Changes to a nanobody modelled against a DUF4332 domain-containing protein

The target was a DUF4332 domain-containing protein from Cyanobacteriota, possibly a single domain of it: MQNLDRSPQTKILSKNWQIGELPGLNSQEQAQLAQLGISTTLQLLQQCRTTTQKQALATRLRVRVENVNKWVALADLARIPSVGCQYCGVLLHTGIISVAQLAQTPLHRLHQQILRLQVATFQRRDLCPSRSEIQGWINQARSLVSHS

The starting nanobody, numbered sequentially rather than by an antibody scheme, was: QVQLVETGGGLVQPGGSLRLSCTASGFTFSDANFRWVRQAPGKGLEWLSGIEGGDGSTTYADSVKGRFTISRDNAKNTLYLQMNSLQPDDTAVYFCAAIVEVYSPRVGFYVPGLYWGQGTQVTVSS

All structures and binding effects here were computed, not measured, and may be mistaken.

The first mutant combined Gly108Ile and Phe109His in the nanobody's CDR3, and it ranked lower than the starting sequence. In that parent, the Gly108 backbone hydrogen-bonded to target Asn69, while Phe109 lay against target Glu66, Asn69, Lys70, Ala73 and Leu92, all in helices. The mutant could not be placed reliably, so there were no new contacts to compare. Either a stiffer backbone at 108 or a smaller, more polar ring at 109 could have been responsible, and neither change was kept.

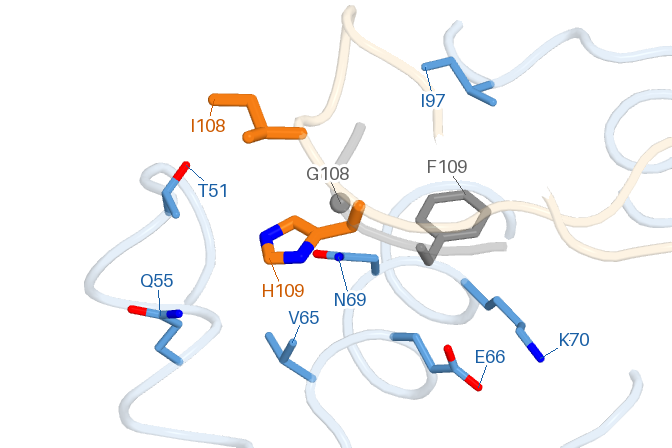
Phe109His and Gly108Ile, with old side chains in gray, new ones in orange, and target residues including Glu66, Asn69, Lys70 and Ile97 in blue. Throughout, dashed lines are the polar contacts of just the one model drawn; only those that persist from model to model count as bonds in the text.

With Ser104Asp and Gly113Leu, both in CDR3, predicted affinity rose sharply. Neither original residue had made a consistent contact. Asp104 only grazed target Ile97, but Leu113 packed against target His93, and the nanobody's Val111 gained a contact with target Leu92. Leucine supplies a nonpolar surface that glycine lacks, which offered a plausible explanation, although this pair could not apportion the credit. The mutant became the parent sequence.

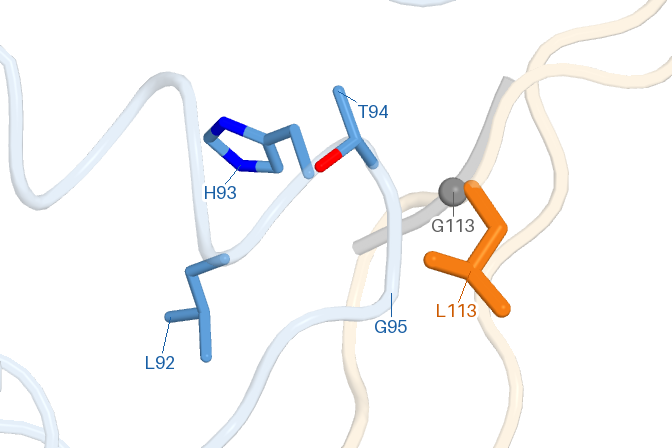
Gly113Leu beside target Leu92, His93, Thr94 and Gly95.

Gly108Leu with Phe109Tyr scored far below the new parent sequence. The contacts did not explain this: Leu108 kept the backbone hydrogen bond to target Asn69, and Tyr109 touched the same residues as the phenylalanine. Burying a hydroxyl or straining the loop at a former glycine might have carried a cost without altering which residues met.

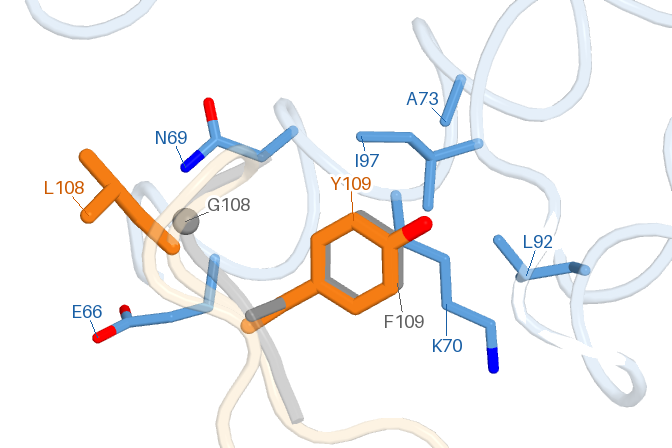
Phe109Tyr and Gly108Leu with target Glu66, Asn69, Lys70, Ala73, Leu92 and Ile97.

Ser57Thr, in CDR2, left predicted affinity essentially unchanged. Neither serine nor threonine engaged the target in any sustained way, so the added methyl group presumably had nothing to pack against. The parent sequence kept its serine.

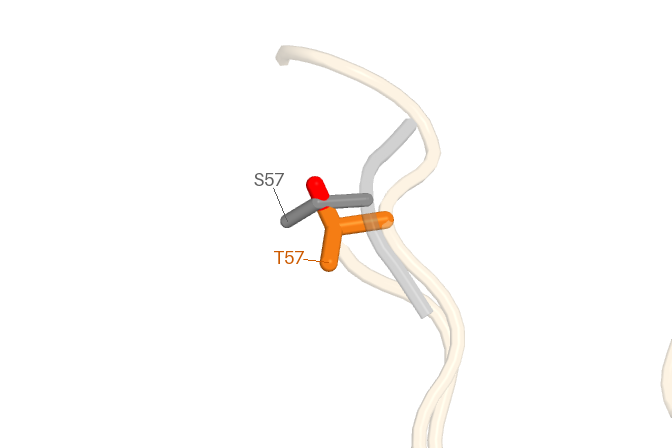
Ser57Thr, with no target residue near enough to be drawn.

A mutant carrying Asn33Ala in CDR1 and Arg106Glu in CDR3 was predicted to bind more weakly. Position 33 had no stable contact before or after. Arg106 had rested on Ile97 in a target loop, which the shorter glutamate scarcely reached, so lost packing or the reversed charge may have mattered. The nanobody's framework residues Trp47 and Trp116 picked up contacts with target Ala120, but these evidently did not compensate, and the pair was dropped.

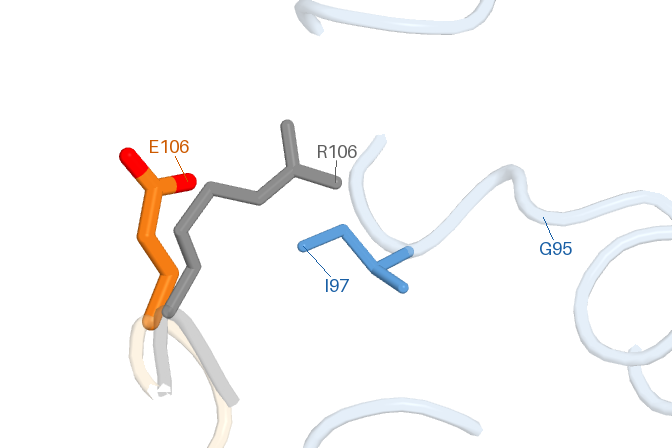
Arg106Glu near target Gly95 and Ile97.

Val107Ile and Phe109Asp, both in CDR3, together ranked far lower than the parent sequence. Asp109 formed a salt bridge with target Lys70 and still touched Glu66, but gave up the ring's packing on Asn69, Ala73 and Leu92. Ile107 kept the valine's contact with target Ile97, added Asn69 and Lys70, and took over the backbone hydrogen bond to Asn69 from Gly108. The nanobody's Arg106 also gained hydrogen bonds to target Gln101 and the Gly95 backbone. These new polar interactions seemed a poor exchange for an aromatic ring against a partly hydrophobic surface.

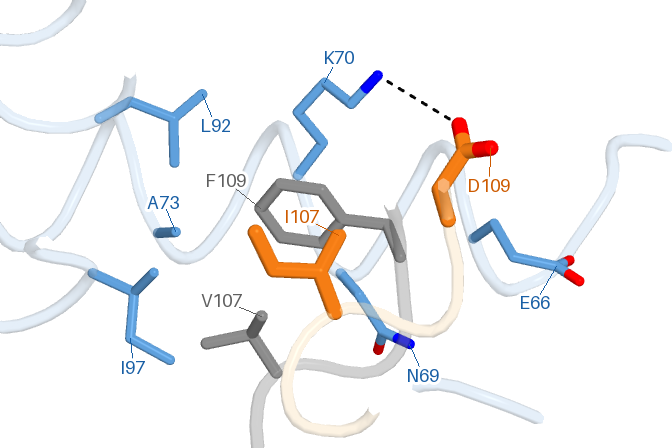
Phe109Asp and Val107Ile among target Glu66, Asn69, Lys70, Ala73, Leu92 and Ile97.

When Val107Ile was paired with Phe109Leu, predicted affinity fell. Ile107 again replaced Gly108 as the backbone partner of target Asn69, and Arg106 made the same new hydrogen bonds. Leu109 reached only target Glu66 and Lys70, and the nanobody's Val111 lost target Leu92. The penalty was milder than with aspartate, suggesting that nonpolar character counted at 109, but this mutant did not displace the parent sequence either.

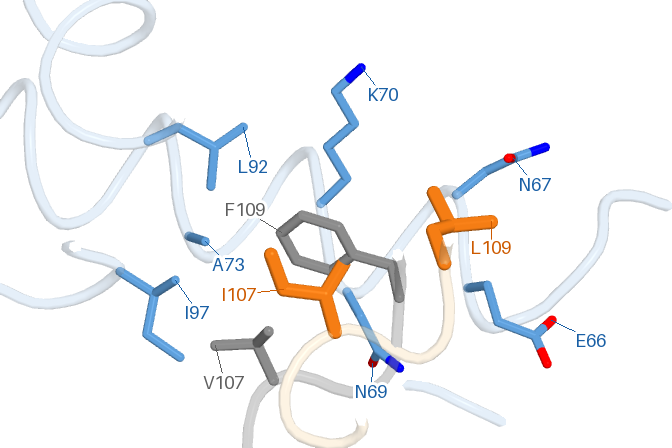
Phe109Leu and Val107Ile with target residues including Glu66, Asn69, Lys70, Leu92 and Ile97.

The combination of Phe109Arg and Leu113Val was expected to hurt binding badly. No dependable model of the complex emerged. One change put a flexible, charged side chain where the ring had sat beside target Lys70, and the other shortened the side chain that covered target His93. Their effects could not be separated here, and both were discarded.

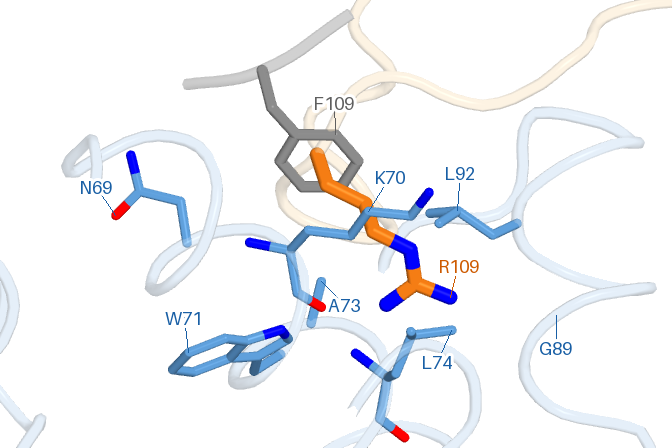
Phe109Arg, with the mutant laid onto the parent's pose, near target residues including Asn69, Lys70, Ala73 and Leu92.

Leu113Gly, which restored the starting residue while leaving Asp104 in place, scored below the parent sequence. Glycine only brushed target His93, and the surrounding contacts shifted: the nanobody's Val111 moved from target Leu92 to Ile97, Pro112 picked up Leu92, and Arg106 lost Ile97. This single change showed that the leucine itself contributed to the prediction, probably by covering the histidine and helping to seat the loop. Leu113 stayed.

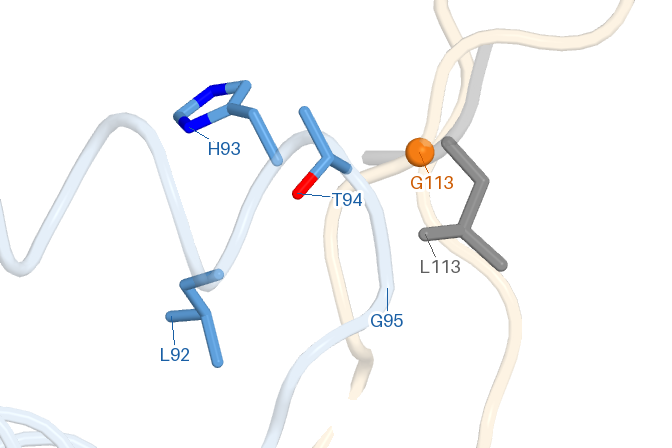
Leu113Gly opposite target Leu92, His93, Thr94 and Gly95.

Phe109Arg on its own was predicted to bind much more weakly. The nanobody again had no well-defined position on the target, so the arginine was enough to do this without any change at 113. A likely reading was that a positive charge suited neither target Lys70 nor the nonpolar Ala73 and Leu92 that the ring had covered.

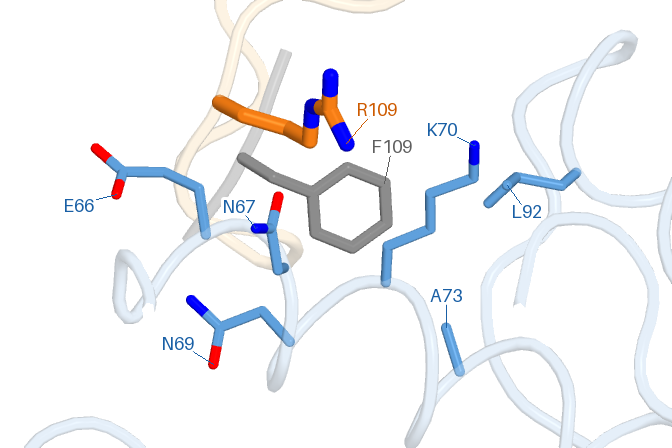
Phe109Arg with target Glu66, Asn67, Asn69, Lys70, Ala73 and Leu92.

Arg35Met in CDR1, together with Phe109Glu, sent predicted affinity steeply down. In the parent sequence, Arg35 packed against target Ala120 and hydrogen-bonded to its backbone, a bond that a methionine side chain cannot donate. Glutamate at 109 would have brought a negative charge close to target Glu66. Both were plausible liabilities, but the mutant's placement was too uncertain to confirm either.

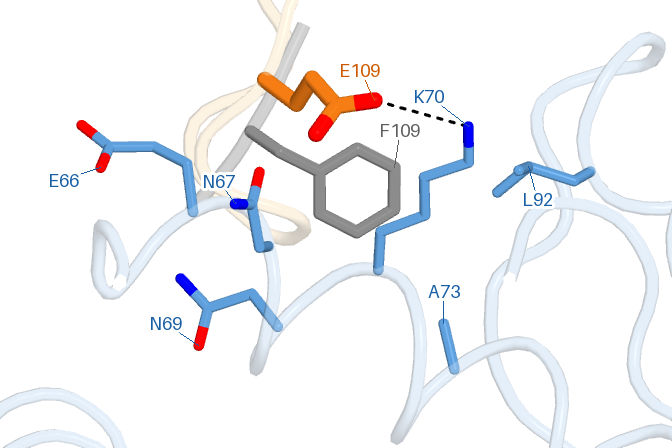
Phe109Glu alongside target Glu66, Asn67, Asn69, Lys70, Ala73 and Leu92.

The mutant with Gly53Pro in CDR2 and Leu113Gly ranked lower than the parent sequence. Position 53 made no lasting contact as either residue. Gly113 again hardly met target His93, Pro112 replaced Val111 against target Leu92, and this time the nanobody's Leu114 also lost target Ala120. The outcome resembled that of Leu113Gly alone, so the missing leucine could account for it.

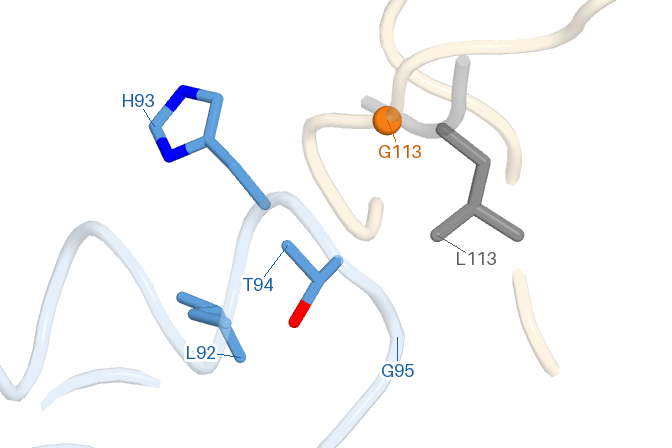
Leu113Gly next to the target stretch from Leu92 to Gly95.

Pairing Gly53Pro with Tyr110Pro in CDR3 gave a mutant that scored above the parent sequence. Pro53 remained out of steady contact, Pro110 lightly touched target Glu66 where the tyrosine had no regular partner, and Arg106 lost its packing on target Ile97. Such small shifts hardly explained the gain. Proline restricts the backbone, and one next to Phe109 might have held the loop in a favorable shape, but neither change was tested alone. Both were carried into the new parent sequence.

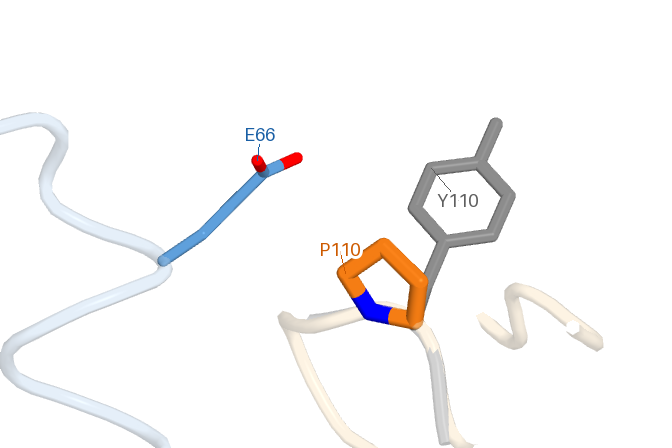
Tyr110Pro beside target Glu66.

With Phe109Met and Leu114Gly, both in CDR3, the nanobody ranked far lower. In the parent sequence, Leu114 lay against Arg116, Leu117 and Ala120 on a target helix, so this mutant removed a hydrophobic side chain from one patch while trading the rigid ring for a flexible chain at another. It yielded no trustworthy binding geometry, and the share due to each change remained unknown.

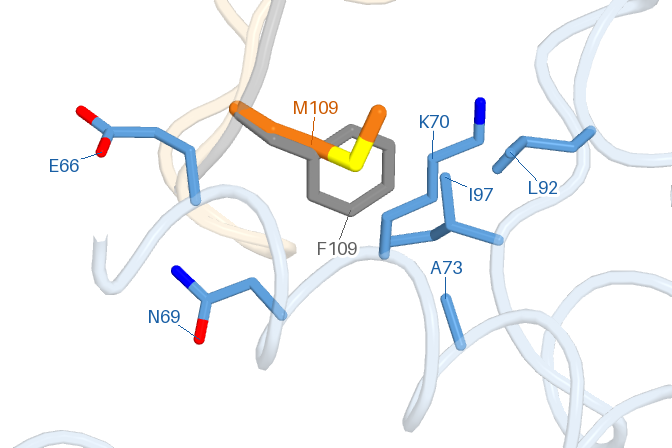
Phe109Met among target Glu66, Asn69, Lys70, Ala73, Leu92 and Ile97.

Phe109Tyr with Leu113Gln was predicted to bind far more weakly. Tyr109 once more preserved the phenylalanine's contacts. In this comparison Leu113 only skimmed the target from Leu92 to Gly95, and glutamine kept faint contact with just His93 and Gly95, too small a difference to explain the loss. Both tyrosine mutants had fared very poorly, which cast suspicion on the hydroxyl, though each carried a second change.

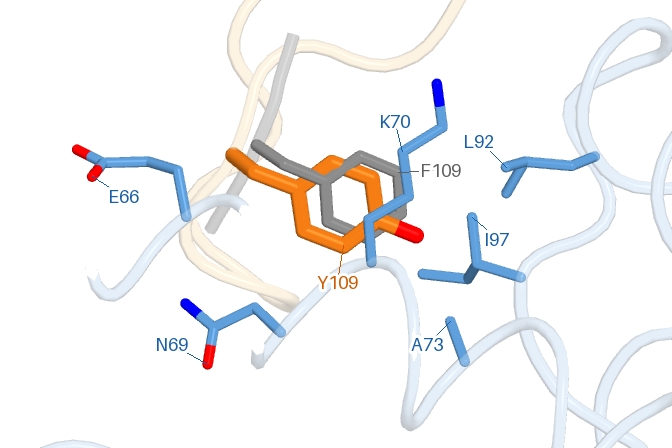
Phe109Tyr with target Glu66, Asn69, Lys70, Ala73, Leu92 and Ile97.

Pro112Ala, a single change in CDR3, was predicted to bind more tightly. Proline had packed against target His93, whereas alanine made a backbone hydrogen bond to it. Unlike proline, alanine has an amide hydrogen to donate and more freedom to orient its backbone, and either could have allowed the new bond. This mutant became the parent sequence.

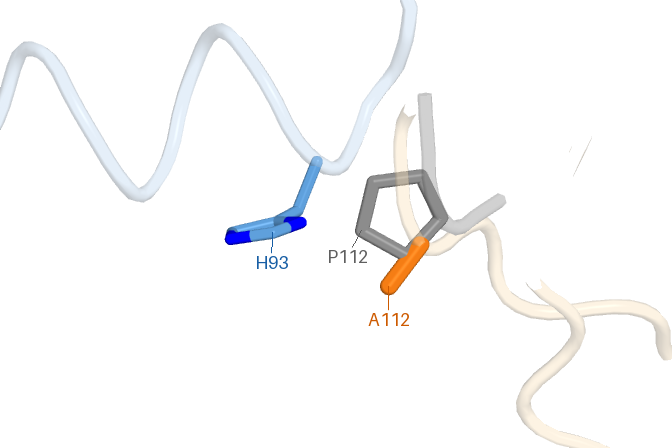
Pro112Ala beside target His93.

Phe109Arg and Leu113Val, now made in this background, scored far below the parent sequence. The nanobody was modelled in a different pose, with Arg109 forming a salt bridge to target Glu133 and a hydrogen bond to the Asp126 backbone, and Val113 resting on target Gln86 instead of His93. The arginine had found an acidic partner, but apparently nothing that replaced the original packing, and neither change was kept.

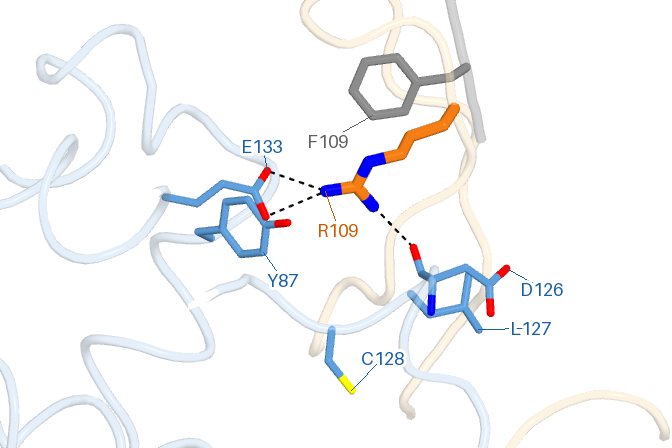
Phe109Arg, with the parent nanobody laid onto the new pose, near target Tyr87, Asp126, Leu127, Cys128 and Glu133.

The best design overall carried Gly53Pro, Ser104Asp, Tyr110Pro, Pro112Ala and Gly113Leu. It ranked far higher than the starting nanobody, and its interface was predicted with confidence. Its sequence was: QVQLVETGGGLVQPGGSLRLSCTASGFTFSDANFRWVRQAPGKGLEWLSGIEPGDGSTTYADSVKGRFTISRDNAKNTLYLQMNSLQPDDTAVYFCAAIVEVYDPRVGFPVALLYWGQGTQVTVSS

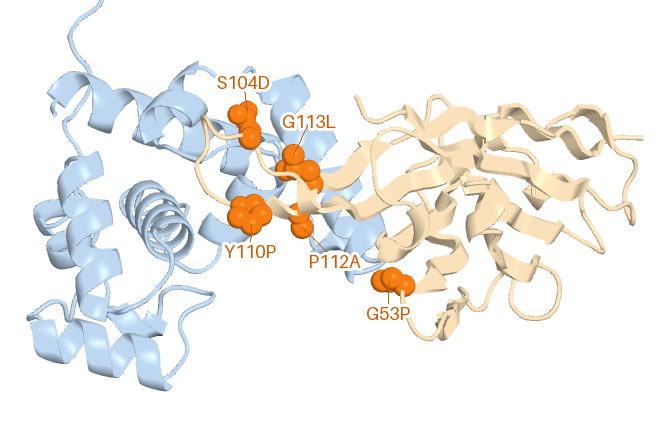
The whole final complex, with the target in pale blue, the nanobody in pale orange and the side chains that differ from the start as orange spheres.

Taken together, the predictions favored a binder that laid CDR3 across the target with nonpolar packing and backbone hydrogen bonds. They preferred phenylalanine at 109, against target Glu66, Asn69, Lys70, Ala73 and Leu92. Every mutant that replaced it ranked lower, although only arginine was tested alone. At target His93, they favored alanine over proline at 112, where the backbone could then form a hydrogen bond, and a substantial nonpolar side chain, leucine, at 113. Around the phenylalanine, the best design had Val107 on target Ile97, the Gly108 backbone bonded to target Asn69, and Pro110 packed against target Glu66. The individual worth of Pro110, Pro53 and Asp104 was not established.

The rest of the modelled interface covered the target from Leu115 to Arg125. There the nanobody's Leu114 and framework residues Val37, Leu45, Trp47 and Trp116 supplied aliphatic and aromatic packing, Arg35 hydrogen-bonded to the target Ala120 backbone, and the Leu45 backbone bonded to target Arg125. This patch was little tested, and nothing argued for altering it. The predictions weighed against putting a charge at 109, even one that gained a salt bridge, and against cutting 113 back to glycine. Less certainly, because the evidence came from paired changes, they also disfavored bulky residues at 108, glutamate at 106, and the loss of Arg35 or Leu114.